Scientist: The target is restriction endonuclease subunit S from Weeksellaceae, possibly just one domain of it: DICKMKLKLSHNLFTQNFRINRQYISKWKEKTLGDISAILMGQSPDSSAYNIDEKGLPLIQGNADIIQRFSQPRQFTSQITKTCDIGDIILTVRAPVGYVAKSKHFACIGRGVCAIKSNEKSDSEFIYQFLLYFENKWSSFEQGSTFTSVNSSDIKTIKINVPTIEEQREIAQFLKIFDEKINIETELLLQYENQKKYLLQNLFV

The starting design is a 79-residue minibinder: SDEARAEAISFALRGLGRLLKGADIHQARIVVKYFGRILDNGEDPAEVAEALAEEYTDPSGQENIAKLRAFAKEFAEAN

Predicted starting complex, target first:
């Protein structure tokens, strides 16, 4: 299972059980997500500005506007609050907390998400891969019960060990290969399930 | 040794990454199965590389498998 193997490799790389290339000798440094990126919390436009007439910008409000790890806005907004750029990392901050995607849109971002941009000390794909790895760790990050939402400080203080930018890029590109194969596998499974659903519907006339 | 195994795993990761990049989904499942033998079962990367080469029939991947085999054999001879 390609997905299961990716999770195992990601865990071993981010916990430094092995290195992607033994020629890298520099120790990884402990930083926070806020040290290596800019985080912009979304702000929902007034609901009267929402439209399907393509007026203003696409709106990414939350998980419902994300499909298969990419933005897919359902609506537009004529009131522009906070925006993200094409290629920005999108992280859900409520309902659910911690789901990670990338934007394919220059878009307005609502209060259910934030946008994350790498700075000069980090590789954007490395941060994305770390946040994918981190998705199942939000419960152990919080010291209380289940997160219902997270604020800017919660996100900025996430600890992340980082290598040199060169090693970040090599790790990220390695893990990205798995994402490309997982996407193909997911598309094939969805096509199979749709064909099965069609056949079952036609058997029960 | 631990150092020798770490080097072999690092080499195998890069080699398998190159094989995956060129692989279709069926080939990718094969590559992942054999890499799991290294990580889950602790099998020798050189032996796994040979087994993969015997199962993986796509000519486009044979150059990368040959490189992985060559490294694994050189590594075993050095230890």
């Amino acid at each position: 299972d390609i997905c299961k193997m990716k999770l195992k490799l990601s865990h071993n790389l981010f916990t430094q059980n092995f290195r992607i290339n033994r020629q890298y000798i520099s120790k990884w440094k402990e930083k926070t997500l806020g040290d290596i990126s800019a985080i912009l919390m979304g702000q929902s436009p007034d609901s009267s500005a929402y439209n399907i007439d393509e007026k203003g910008l696409p709106l990414i409000q939350g998980n419902a506007d994300i499909i298969q790890r990419f933005s897919q806005p359902r609506q537009f907004t004529s009131q522009i609050t906070k925006t993200c750029d094409i290629g920005d990392i999108i992280l859900t901050v409520r309902a659910p907390v911690g789901y990670v995607a990338k934007s394919k849109h220059f878009a307005c971002i609502g209060r259910g998400v934030c946008a994350i941009k790498s700075n000069e000390k980090s590789d954007s794909e490395f941060i994305y891969q770390f946040l994918l790895y981190f998705e199942n760790k939000w419960s152990s990050f919080e010291q209380g019960s289940t997160f219902t939402s997270v604020n800017s400080s919660d996100i900025k203080t996430i600890k992340i060990n980082v290598p040199t930018i060169e090693e970040q890029r090599e790790i990220a590109q390695f893990l990205k290969i798995f994402d490309e194969k997982i996407n193909i596998e997911t598309e094939l499974l969805l096509q199979y399930e749709n064909q099965k659903k069609y056949l079952l519907q036609n058997l029960f006339v | 040794s631990d150092e020798a195994r770490a080097e072999a795993i690092s080499f195998a990761l890069r080699g398998l990454g190159r094989l995956l990049k060129g692989a279709d989904i069926h080939q990718a499942r094969i590559v992942v199965k054999y890499f799991g033998r290294i990580l889950d079962n602790g099998e020798d990367p050189a032996e796994v590389a040979e087994a993969l080469a015997e199962e993986y029939t796509d000519p486009s991947g044979q150059e990368n498998i040959a490189k992985l085999r060559a490294f694994a054999k050189e590594f075993a001879e050095a230890n």

How does it sit?

Colleague: The structures and all effects on binding are computed predictions, not measurements. The binder uses its first two helices. On helix 1, A6 and E7 meet target R22, I9 and L13 lie against target F18, and R14 hydrogen-bonds to the backbone of target I20. Binder L20 rests on target I177 and F178, and its backbone hydrogen-bonds to target K181.

On helix 2, I25 reaches target L188, while V32, F35 and L39 cover a nonpolar patch including target M5 and L9. Binder R29 and D40 form salt bridges with target E185 and K8, respectively.

Scientist: What does L20N do, on helix 1?

Colleague: It is a large predicted loss. Leucine covers target I177 and F178, whereas with asparagine no reliable placement of the binder emerges. A small polar amide is probably a poor substitute against those hydrocarbon side chains. The starting design remains the parent sequence.

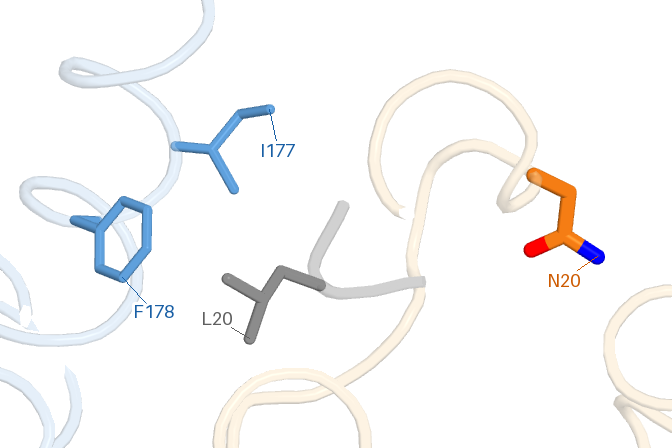
L20N is overlaid on the earlier pose near target I177 and F178, with the old side chain gray, the new one orange and target residues blue. These views use one predicted model apiece and draw its polar contacts as dashes; the text counts only contacts that most of the models share.

Scientist: How about L16M+N41D, on helices 1 and 2?

Colleague: That is predicted to be helpful, and it becomes the parent sequence. Binder L16 has no consistent partner, but methionine reaches target M5 and L9. Position 41 stays out of contact. Elsewhere, binder E7 gains a salt bridge to target R22, while A6 and R14 lose contacts. Methionine's longer, flexible chain plausibly suits the nonpolar patch, though the credit belongs to the pair.

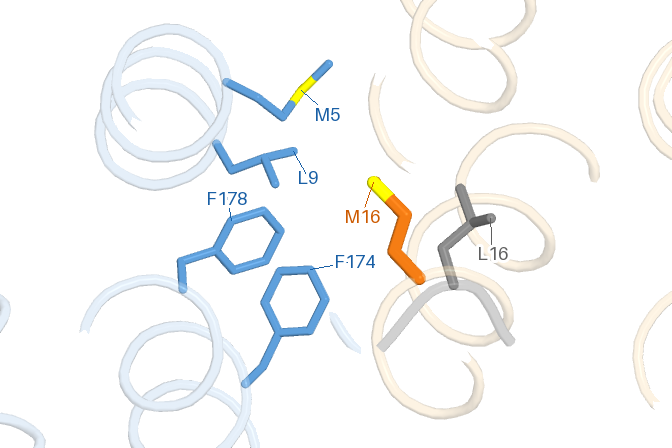
L16M is shown with target M5, L9, F174 and F178.

Scientist: And M16N at that same position?

Colleague: It makes a far poorer predicted binder. Methionine's contacts with target M5 and L9 give way to a complex too uncertain to describe. With both leucine and methionine accommodated here, I infer that the site needs a nonpolar side chain. We keep M16.

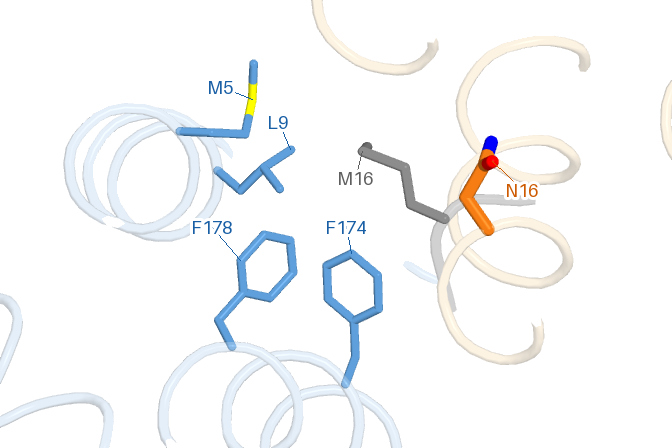
M16N is shown with target M5, L9, F174 and F178.

Scientist: What happens with E3Q+G22D, at opposite ends of helix 1?

Colleague: The pair is predicted to be harmless, with no gain either, so the parent sequence stays. Binder E3 has a salt bridge to target R22, which neutral glutamine only brushes. Position 22 of the binder grazes target K181 as either glycine or aspartate. That salt bridge appears dispensable.

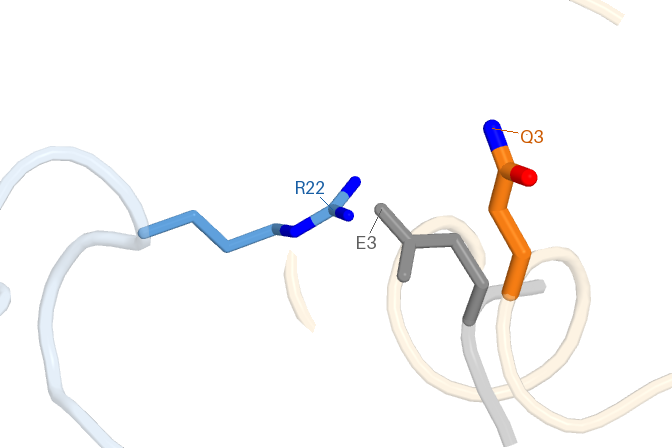
E3Q is shown with target R22.

Scientist: How does I9P fare, within helix 1?

Colleague: It is predicted to be very harmful and is dropped. Proline still touches target F18, as isoleucine does, although binder E3 loses its salt bridge and I25 leaves target I184. The likelier problem is the backbone: proline lacks the amide hydrogen needed for helical hydrogen bonding and may distort the helix.

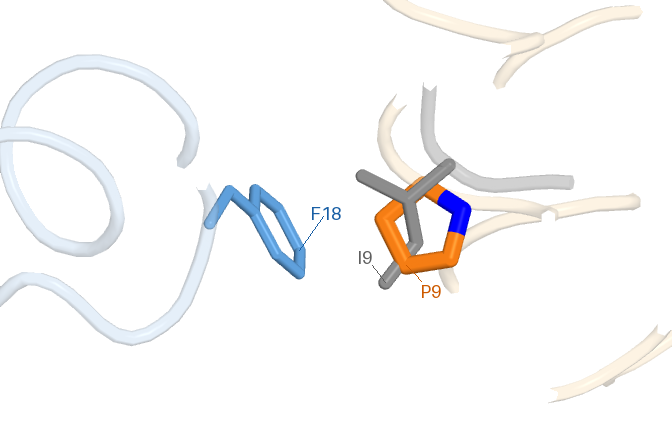
I9P is shown with target F18.

Scientist: What about I9T+A12L, in the same helix?

Colleague: This round brings a predicted gain, and both replacements join the parent sequence. Threonine gives up isoleucine's contact with target F18, and position 12 has no lasting partner before or after. However, binder S10 and R14 gain hydrogen bonds to the backbone of target R19 and I20, respectively, while the salt bridges to target R22 disappear. The helix may settle differently against that target loop, but I cannot assign this to either replacement.

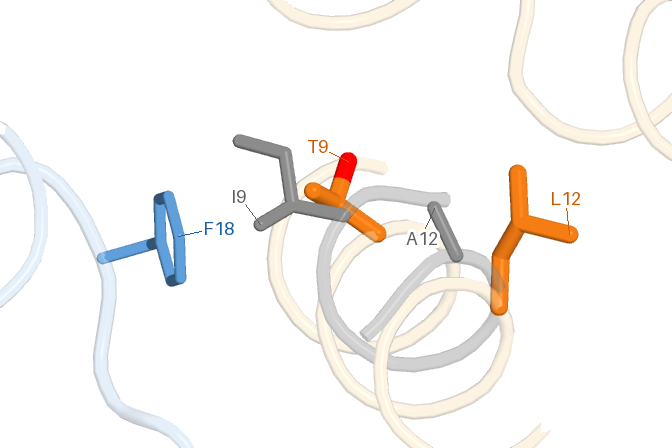
I9T+A12L is shown with target F18.

Scientist: Staying on helix 1, what comes of A6Y+L20M?

Colleague: The result is a poorer predicted binder, so neither is kept. Tyrosine trades alanine's contact with target R22 for target F18 and R19, including a backbone hydrogen bond. Methionine retains target F178 and K181 but misses I177. Losing leucine's branched shape may cost more than tyrosine adds, or the ring itself may fit badly.

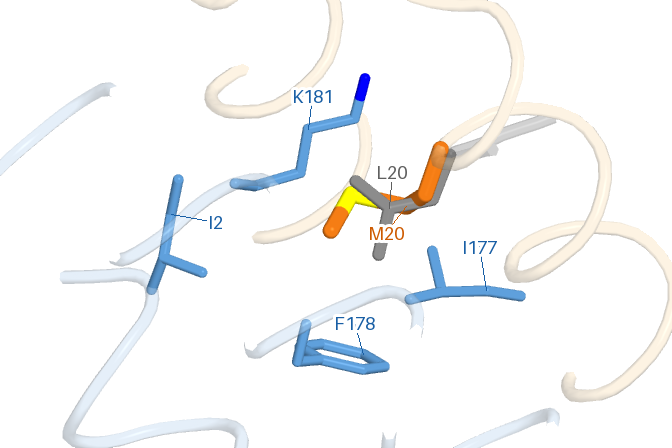
L20M is shown with target I2, I177, F178 and K181.

Scientist: And A6S+K21V, also on helix 1?

Colleague: Together they are predicted to be harmful, and the parent sequence stands. Serine still meets target R22, and valine, like lysine, touches target I177. But target K181 loses its hydrogen bond to the backbone at binder position 21 and its packing against binder L20. Serine and valine both favor helices less than the residues they replace, which might contribute.

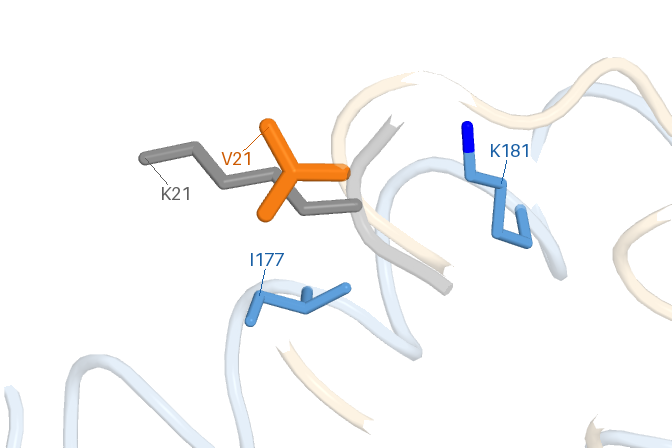
K21V is shown with target I177 and K181.

Scientist: What does R5E do, early in helix 1?

Colleague: It is predicted to be helpful and enters the parent sequence. Neither arginine nor glutamate holds a contact with the target. Elsewhere, binder T9 now meets target F18, and binder L13 gains target I20 and F174. The same two K181 contacts are lost as in the previous round, so they seem inessential. A negative charge near a helix's N-terminus can stabilize it, but the contacts reveal no direct cause.

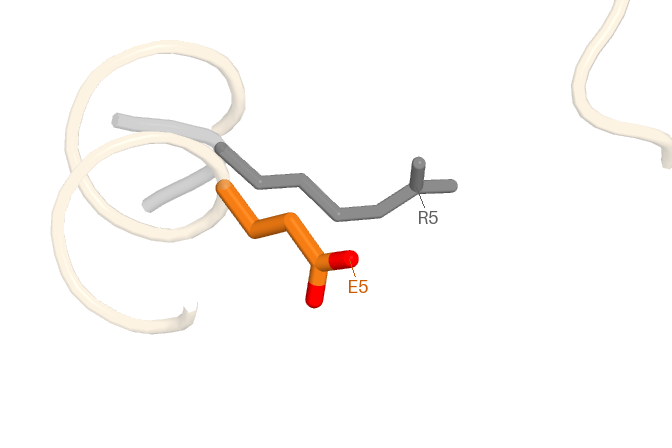
R5E is shown, with no target residue close enough to draw.

Scientist: How about S10E, further along that helix?

Colleague: That gives a predicted loss, so serine stays. It only skims the target loop from R19 to R22, whereas glutamate presses against target N21 and R22, adding a salt bridge and a backbone hydrogen bond with the latter. Those attractive contacts don't explain the result. Perhaps a larger side chain crowds the loop.

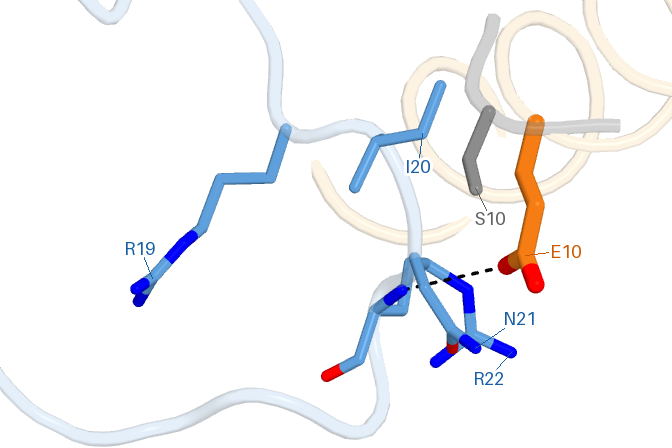
S10E is shown with target R19, I20, N21 and R22.

Scientist: What about R14Q+L20I, both on helix 1?

Colleague: The predicted loss is large, and the pair is set aside. Glutamine keeps arginine's hydrogen bond to the backbone of target I20 but loses the contact with target N21. Isoleucine keeps target I177 and F178 and adds packing with K181. Such modest differences hardly account for the drop. Isoleucine branches closer to the backbone than leucine and might fit awkwardly, but glutamine could equally be responsible.

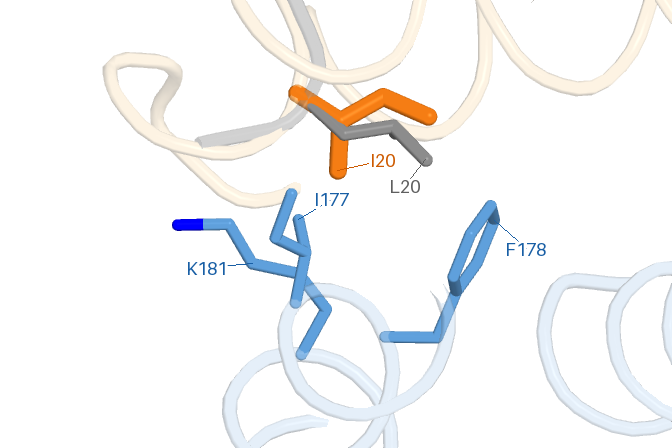
L20I is shown with target I177, F178 and K181.

Scientist: And S10Y+G36H, on helices 1 and 2?

Colleague: This is a poorer predicted binder, and it is not carried forward. Tyrosine leans on target N21 and R22, which serine only brushes. Histidine, like glycine, grazes target M5, and it also skims target K8. Binder E7 gains a salt bridge, but A6 and R14 lose their hold on the target loop. That would fit crowding at position 10, though histidine may contribute.

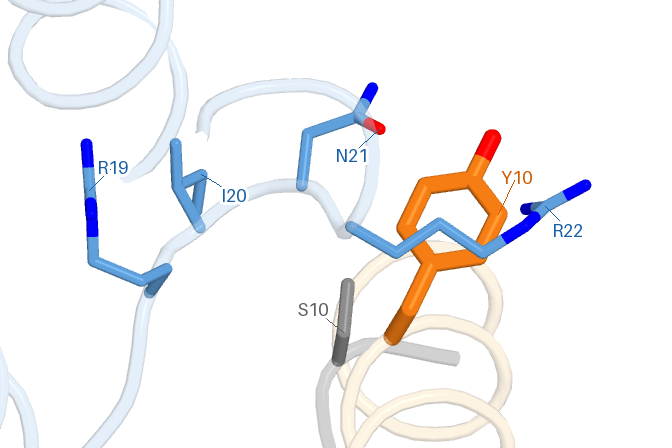
S10Y is shown with target R19, I20, N21 and R22.

Scientist: What does E3D+K21D do, at the ends of helix 1?

Colleague: Predicted binding is essentially unchanged, as is the parent sequence. Binder D3 forms a salt bridge with target R22, which glutamate now only grazes. Binder D21 sits more firmly against target I177 than lysine does, but brings its negative charge near target E180. Attraction and repulsion may cancel, or both may matter little.

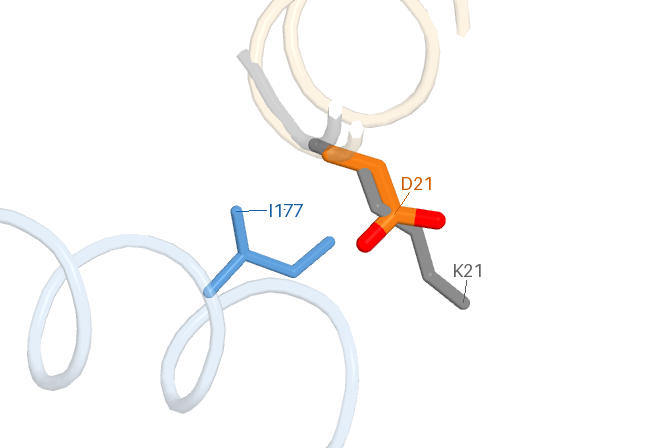
K21D is shown with target I177.

Scientist: How does A6P+S10I turn out, in that helix?

Colleague: It is predicted to be strongly harmful, so both are discarded. Proline loses alanine's contact with target R22. Isoleucine meets target F18 instead of skimming the loop as serine does, while binder T9 loses F18 and binder L13 loses target I20 and F174. A new salt bridge from binder R14 to target E170 does not rescue it. Proline and added bulk could each unsettle the helix.

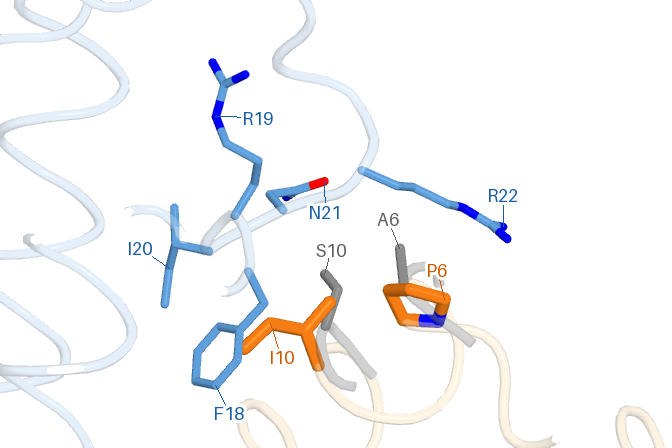
A6P+S10I is shown with target F18, R19, I20, N21 and R22.

Scientist: And T9I+G61A, on helices 1 and 4?

Colleague: The pair is predicted to be harmless but no better, and is not adopted. Isoleucine touches target F18 just as threonine does, and position 61 stays off the interface. Either residue seems to serve at position 9, which cautions against crediting threonine alone for the earlier gain.

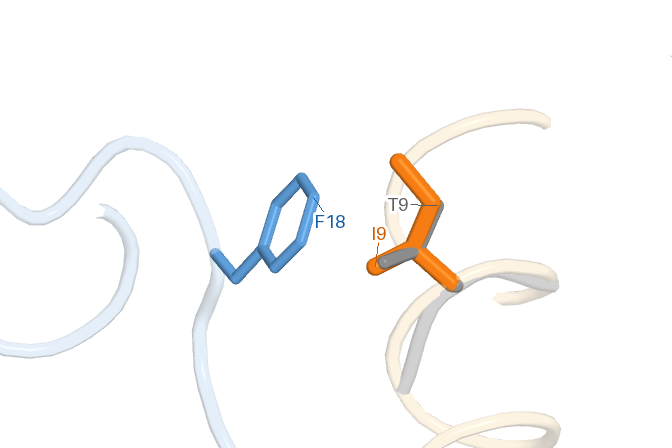
T9I is shown with target F18.

Scientist: Which design comes out best overall?

Colleague: The one carrying R5E+I9T+A12L+L16M+N41D, a far better predicted binder than the start, with a confidently modelled interface: SDEAEAEATSFLLRGMGRLLKGADIHQARIVVKYFGRILDDGEDPAEVAEALAEEYTDPSGQENIAKLRAFAKEFAEAN

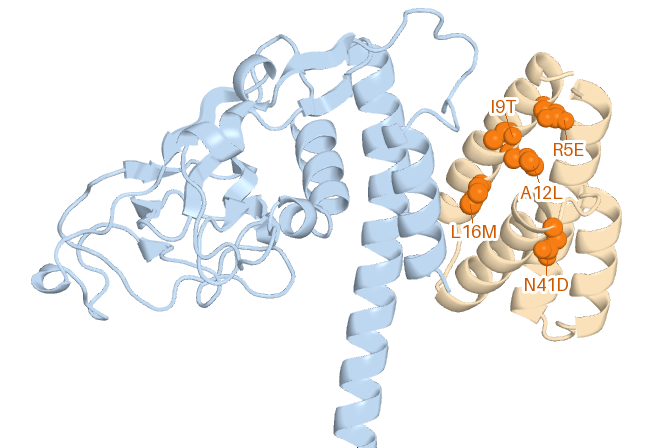
The final complex is shown with the target pale blue, the binder pale orange and side chains that differ from the start as orange spheres.

Scientist: So what does this target want from a binder?

Colleague: The predictions favor a nonpolar stripe along helix 1: binder L13 against target F18, I20 and F174, M16 against target L9 and F178, and L20 against target I177 and F178. Beside the target loop, they favor small A6 and S10, threonine or isoleucine at position 9, and R14 bonding to the backbone. Glutamate beats arginine at binder position 5, apparently indirectly.

Helix 2 supplies nonpolar I25, A28 and V32, with R29 and D40 pairing with target E185 and K8, though no round tests these positions. The predictions argue against asparagine at binder positions 16 and 20, proline in helix 1 and larger residues at position 10. Every variant replacing binder L20 fares worse, and an extra salt bridge to target R22 is no guarantee of a predicted gain.